# Fitting a minibinder to a PIN family toxin

The surface this binder covered was a hydrophobic patch of leucine, valine and phenylalanine side chains, spread over neighboring helices and their loops and edged by lysines. It belonged to a putative toxin-antitoxin system toxin component of the PIN family, from Candidatus Amesbacteria. Every structure and binding outcome here was computed rather than measured.

Target sequence: MARVAIDSNVFVSALLFGGKPSACLKLVYEQEIIGITSDPVISETLDVLAKKFKFAIGQLEETRKLIEKNFIKVYPSITLNVSRDPDDNRILETALAGKCEFIITGDTDLLTLKKFKSILILTPSDFLKPLTDTA

Starting minibinder, 82 residues: MSIEEAVDFMFELIEEFIELNGLKDLEELLEEYGGEGQIDNFVRTMLKNSVVFSGFSEDEKDEIYEGVIEEIKEYLEEELNQ

Modelled complex:
């Protein structure tokens, strides 16, 4: 079963928009893939919802509970400096600590890497293509 | 905040969301992540969960929703008819 790390922008997109980001989370909820996260990734997700979209505190807590209920939380022990954006390094650290095969992100800087060590970096759309084409 | 100002602010949130996803515009967002129904979900989610809109009645929130959706439909029709 594939182990995947979900970037904060995909969590936000799934919760606010739905669509293909939500379809990726549904695979985690239905235990078809193993979702990996960390406290920094969760905190970034909640910060975006609070600061950019002005979510109420109660909704932020519900979001935290939903993620923690369905994802395996890891505790990275290594600090990376691969990207200039600290938040990009947090998802890379999470994926390494979780032994992930994939990172699912909408961030173009991460997508430009295409791969980090043995970890493939994909959009929600690209991750889902094999699943929708296997008819 | 007036209904009209709330509609304008919702479009600012939509643009913030598009930028968060590294995309150029609404058409690209819909192509990459989903169809028109997902815009309804975004607007409804903001009206329900964002404190920006907490001072509006349910009837006023319905009015904001309809204003936003109507403008989105006009925008998409213009892109299709170019």
């Amino acid at each position: 079963m594939a182990r995947v790390a979900i970037d904060s922008n995909v969590f936000v997109s799934a919760l606010l928009f739905g669509g293909k980001p939500s379809a990726c989370l549904k695979l985690v909820y239905e235990q078809e893939i193993i979702g990996i996260t960390s406290d920094p990734v969760i905190s970034e997700t909640l910060d975006v919802l609070a600061k950019k979209f002005k979510f109420a505190i109660g909704q932020l807590e519900e979001t935290r509970k939903l993620i923690e209920k369905n994802f395996i939380k890891v505790y990275p022990s290594i600090t990376l400096n691969v990207s200039r954006d600290p938040d990009d390094n947090r998802i890379l650290e999470t994926a390494l600590a979780g032994k992930c095969e994939f990172i699912i992100t909408g961030d173009t800087d991460l997508l430009t890497l295409k791969k980090f060590k043995s970890i493939l970096i994909l959009t929600p759309s690209d991750f889902l293509k094999p699943l929708t084409d296997t008819a | 905040m007036s209904i009209e100002e709330a509609v304008d602010f919702m479009f600012e949130l939509i643009e913030e969301f598009i930028e968060l996803n590294g995309l150029k515009d609404l058409e690209e967002l819909l192509e990459e992540y989903g169809g028109e129904g997902q815009i309804d979900n975004f607007v409804r989610t903001m009206l329900k969960n964002s404190v920006v809109f907490s001072g509006f009645s349910e009837d006023e929130k319905d009015e904001i929703y309809e204003g936003v959706i109507e403008e989105i439909k006009e925008y998409l029709e213009e892109e299709l008819n170019q």

The binder's first helix lay against target V12, S13, L16, F17 and F53. Its second helix covered target F17, and its third ran across target L16 into a loop beside target K54. Note that each chain had its own F17. Every variant was built on the current lead, initially this starting design, and compared with it.

## 1. Q38→N + M46→W

With Q38→N + M46→W, predicted binding was far weaker. In the binder's third helix, Q38 had rested on target F17, G18 and G19, and M46 on target L16, F53 and F55. The variant could not be placed reliably. Tryptophan may have been too bulky for the space a flexible methionine filled, but the two swaps could not be judged separately.

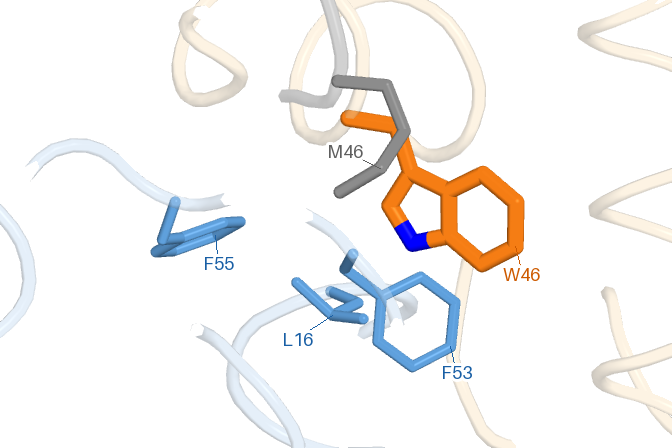
M46→W overlaid on the earlier design's pose, with the old side chain gray, the new one orange, and target L16, F53 and F55 blue. Dashes in these pictures mark polar contacts in a single prediction; the description keeps to bonds found in a majority of the models.

## 2. Y33→H + S50→T

Y33→H + S50→T was predicted to destabilize the complex. Binder Y33, in the second helix, had touched target F17, P21 and P124 and shared a backbone hydrogen bond with target K20. The smaller histidine reached only target F17. In the binder's loop, threonine leaned on target K54 but lacked serine's hydrogen bond to the target F53 backbone. Either loss could have mattered.

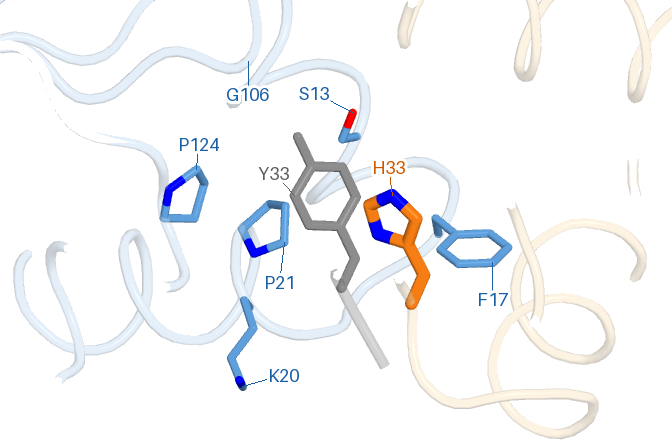
Y33→H near target F17, K20, P21 and P124.

## 3. F17→W + T45→W

The pair F17→W + T45→W made predicted binding much weaker. Binder F17, in the first helix, had nestled among target S13, L16, F17 and F53, while T45 met target L16 from the third helix. No dependable bound arrangement emerged, so crowding around target L16 by the larger rings was only a plausible explanation.

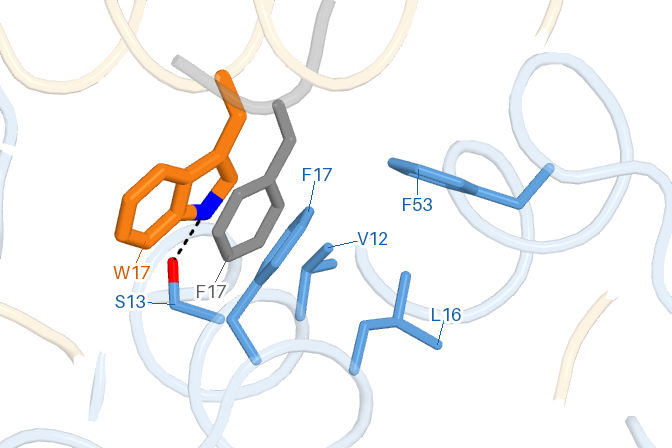
Binder F17→W among target V12, S13, L16, F17 and F53.

## 4. E16→S

E16→S left predicted binding about the same and was not kept. Glutamate in the binder's first helix had formed a salt bridge with target K52 and touched target F53. Serine retained only the latter contact. The salt bridge apparently contributed little, as often happens when water competes for charged groups.

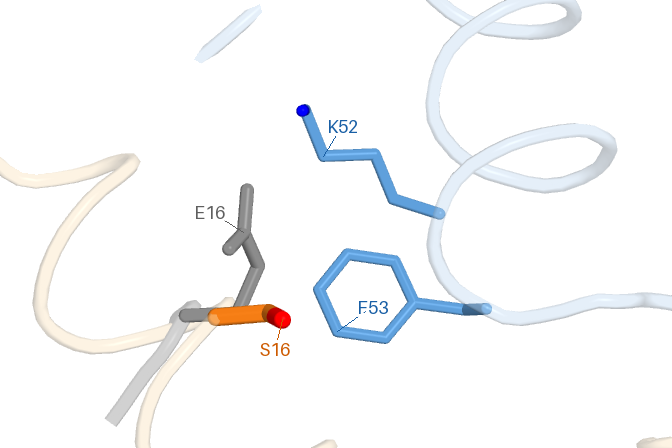
E16→S beside target K52 and F53.

## 5. F42→L + S50→E

A large destabilization of the complex was predicted for F42→L + S50→E. Binder F42, in the third helix, had pressed against target L16 and F53, and S50 in the loop had hydrogen-bonded to the target F53 backbone. The variant's position on the target was uncertain. Losing the aromatic ring, replacing a small hydroxyl with a charge, or both could have been responsible.

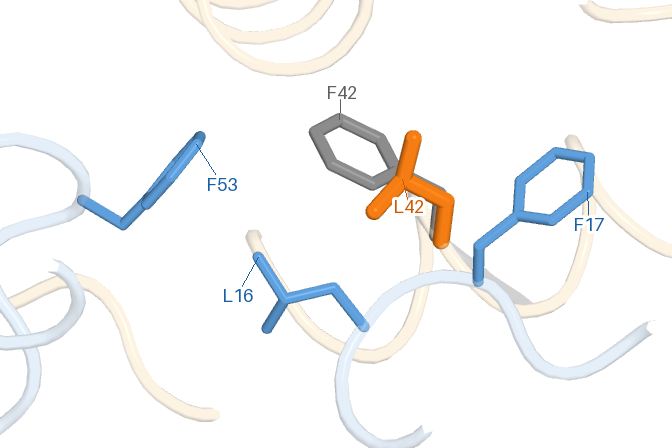
F42→L overlaid on the earlier design's pose, with target L16, F17 and F53.

## 6. E16→N + G35→N

Predicted binding hardly moved with E16→N + G35→N, so the current lead stayed. Binder N16 traded the salt bridge for a hydrogen bond to the target K52 backbone and still touched target F53. Binder G35, in a loop, had only grazed target F17, and asparagine found no lasting partner there. Again, the charge at position 16 looked dispensable.

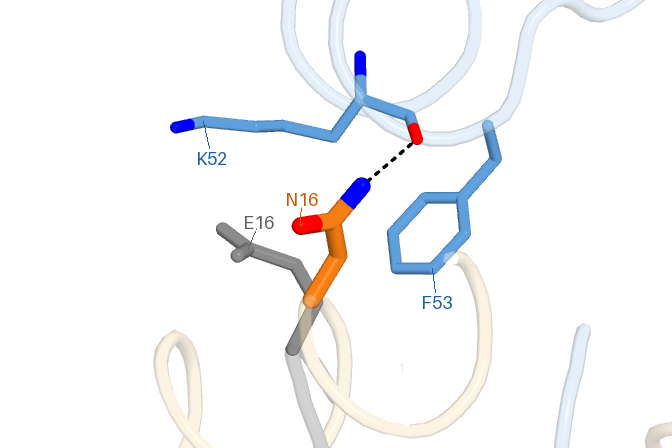
E16→N next to target K52 and F53.

## 7. E32→Q

E32→Q was predicted to neither stabilize nor destabilize the complex appreciably, and was set aside. Binder E32, in the second helix, had merely brushed target K20 and S125, and glutamine made no consistent contact. Neighboring Y33 lost its backbone bond to target K20 and its contact with target P124, suggesting that these peripheral interactions counted for little.

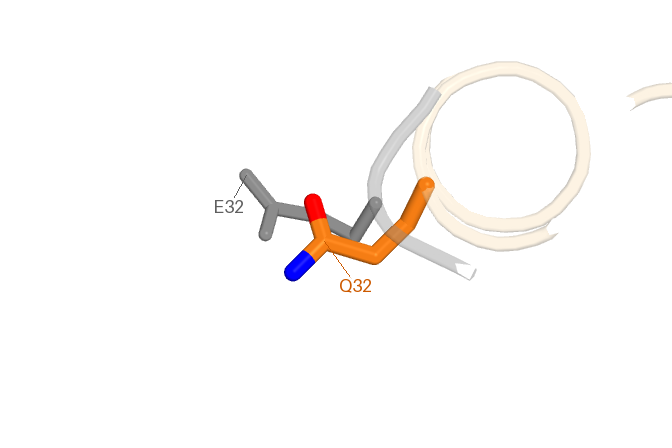
E32→Q with the old binder overlaid on the new pose and no target residue near enough to draw.

## 8. L29→R + M46→K

L29→R + M46→K was predicted to destabilize the complex severely. Binder L29 had covered target F17 from the second helix, and binder M46 had sat against target L16, F53 and F55. There was no trustworthy pose to inspect. Both swaps put positive charge where the binder had met nonpolar surface, so the cost of stripping water from those charges was a likely cause.

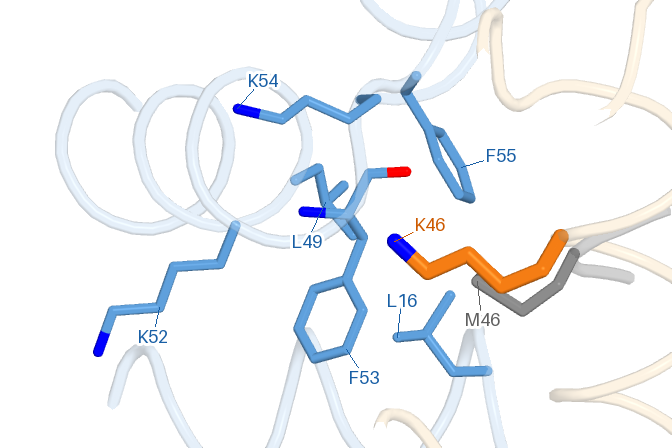
M46→K overlaid on the earlier design's pose, near target L16, K52, F53, K54 and F55.

## 9. F42→V

Predicted binding was weaker with F42→V. The binder's phenylalanine had contacted target L16 and F53 and made a backbone hydrogen bond with that leucine, whereas valine touched only target F17. Binder M46 also lost target F55. A short, branched side chain probably could not span the same space, and the missing backbone bond suggested a local shift of the third helix.

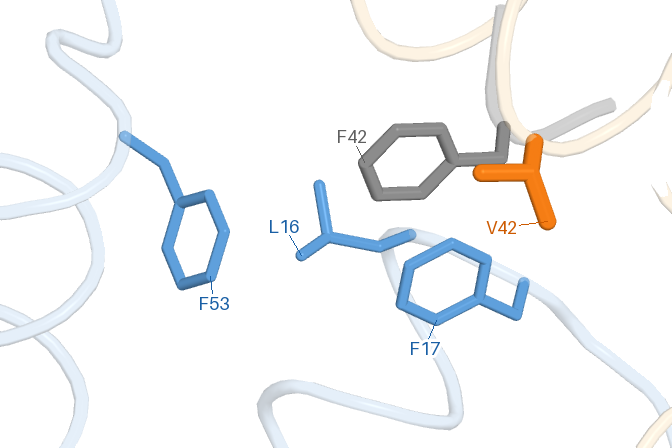
F42→V facing target L16, F17 and F53.

## 10. F42→D

F42→D gave far weaker predicted binding. The binder no longer settled convincingly on the target, so no new contacts could be read. Aspartate removed the ring that had met target L16 and F53 and offered those greasy side chains a charge instead, which may explain why it fared worse than valine.

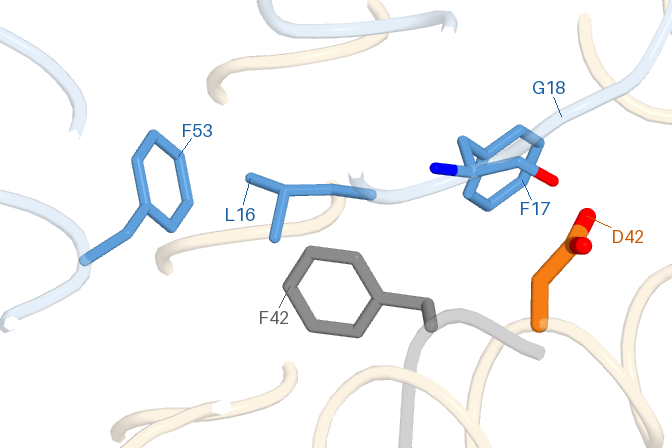
F42→D with target L16, F17, G18 and F53.

## 11. F17→W

On its own, F17→W was predicted to destabilize the complex. The binder's tryptophan kept target S13, F17 and F53 but exchanged target L16 for V12. Along the same helix, binder E16 lost target F53 and binder L20 lost target V12, as though the larger ring had displaced its neighbors. The drop was smaller than in variant 3, implying that T45→W had added harm there.

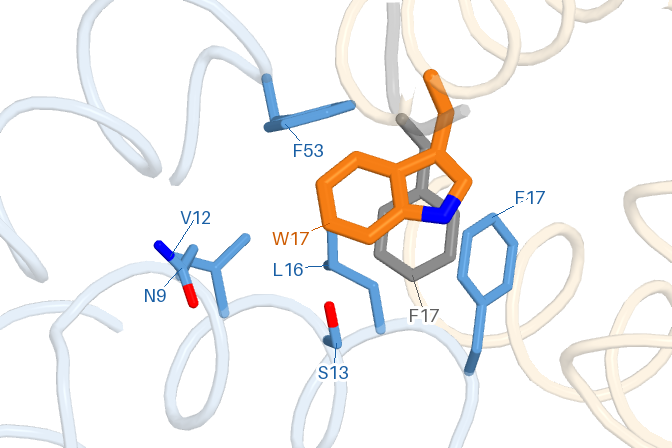
Binder F17→W beside target N9, V12, S13, L16, F17 and F53.

## 12. Q38→N + F42→W

Predicted binding became much weaker with Q38→N + F42→W. Binder W42 preserved phenylalanine's contacts and added target F17, while binder N38 let go of target G18 and G19. In the binder's first helix, E16 no longer lay against target K52 and F53, nor L20 against target V12. Tryptophan may have wedged that helix away, although Q38→N could have shared the blame.

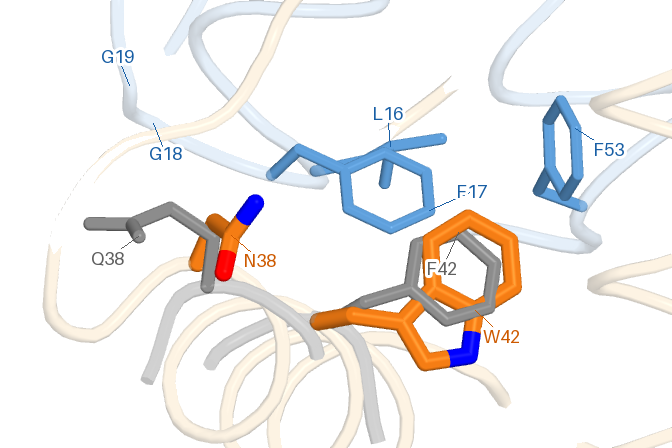
Q38→N + F42→W around target L16, F17, G18, G19 and F53.

## 13. Q38→A

Q38→A made no real difference to predicted binding and was not carried forward. Glutamine had stretched along target F17, G18 and G19, whereas alanine only skimmed target L16 and F17, so the longer side chain seemed unnecessary. Binder F17 also lost target L16 and F53, and the contacts did not explain why that was tolerated.

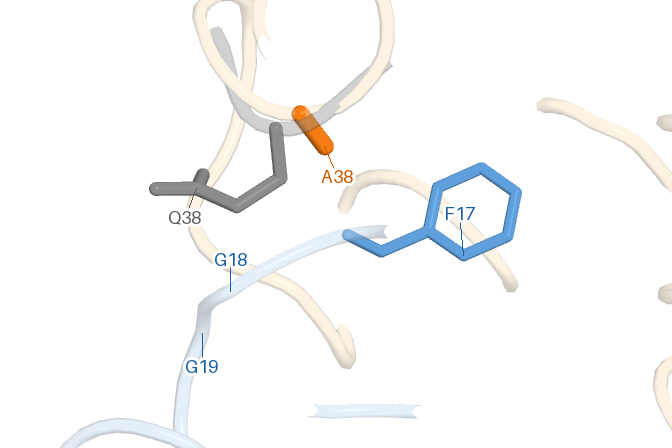
Q38→A alongside target F17, G18 and G19.

## 14. L13→F + Q38→R

L13→F + Q38→R was predicted to stabilize the complex, and this variant became the current lead. In the binder's first helix, F13 kept leucine's contact with target F53 and also reached target K54. Binder R38 lay along target F17 and G19, without glutamine's contact to target G18. Elsewhere, binder S50 gained a hydrogen bond to the target K54 backbone, while binder M46 lost target L16.

An aromatic ring can cover both a neighboring ring and a lysine's hydrocarbon stem, and arginine can lie across a surface with its charge in water. Either might have helped, since neither swap was tested alone.

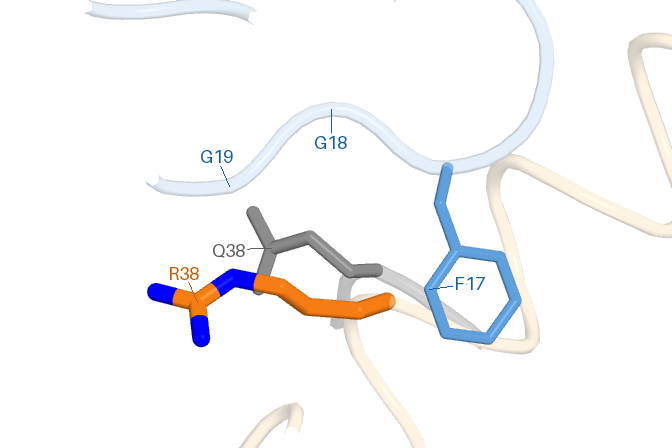
Q38→R alongside target F17, G18 and G19.

## 15. F17→E

F17→E weakened predicted binding relative to the current lead. The binder's ring had bridged target S13, L16, F17 and F53, but glutamate held on to target F17 alone. Binder N21 lost its hydrogen bond to target S13, and binder F13 lost target K54. Together with the tryptophan result, this suggested a site suited to a nonpolar group of about phenylalanine's size.

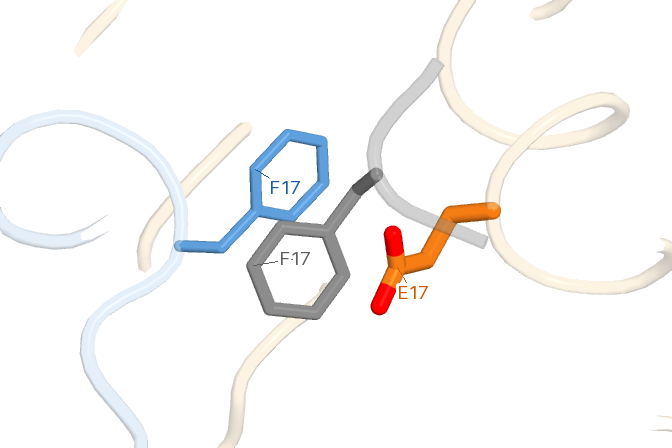
Binder F17→E near target F17, with the old binder overlaid on the new pose.

## 16. L20→Y

With L20→Y, predicted binding was stronger, and the swap was kept. In the current lead, this leucine in the binder's first helix had touched target V12 and F53. Tyrosine kept target V12, gave up F53 and extended to target N9, V48 and K52. Its ring and hydroxyl probably suited this edge of the patch, where nonpolar and polar groups mixed.

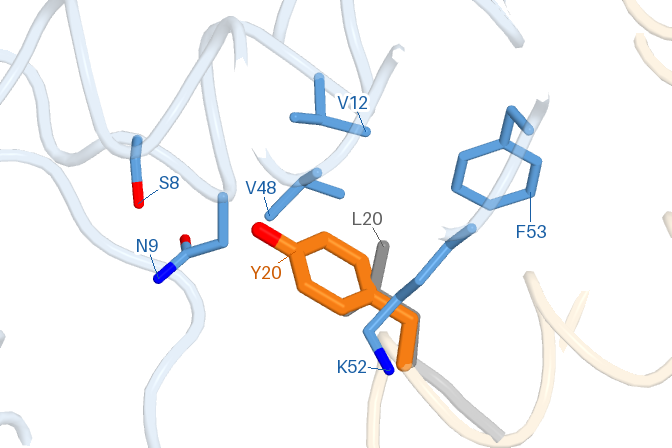
L20→Y among target S8, N9, V12, V48, K52 and F53.

## The final design and what the target wanted

The best design came from variant 16 and carried L13→F + L20→Y + Q38→R. Its predicted binding was far stronger than the starting design's, and its interface was modelled with confidence.

Final sequence: MSIEEAVDFMFEFIEEFIEYNGLKDLEELLEEYGGEGRIDNFVRTMLKNSVVFSGFSEDEKDEIYEGVIEEIKEYLEEELNQ

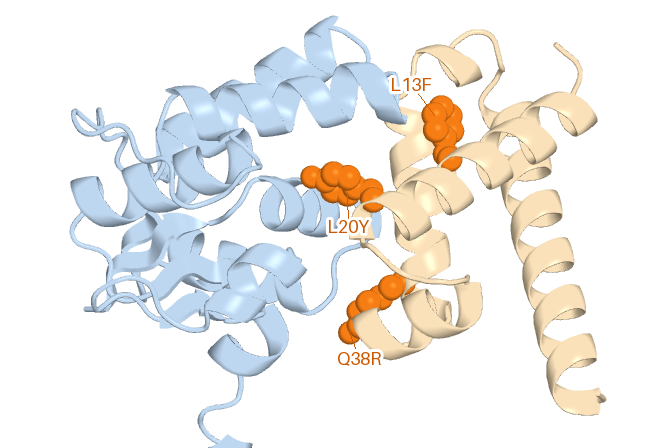
The whole final complex, with the target pale blue, the binder pale orange and side chains that differ from the start as orange spheres.

The predictions favored a hydrophobic center, with phenylalanines at binder positions 17 and 42 against target L16 and F53. At the rim they favored tyrosine at binder position 20, and F13 together with R38. Binder L29, Y33, T45, M46 and S50 were best left alone, though they were changed only in paired swaps. Binder positions 16, 32 and 35 accepted neutral polar replacements, and 38 tolerated alanine.

The changes to avoid, going by the predictions, were putting charge into the hydrophobic center, shrinking binder F42, and crowding the middle of the interface with tryptophan.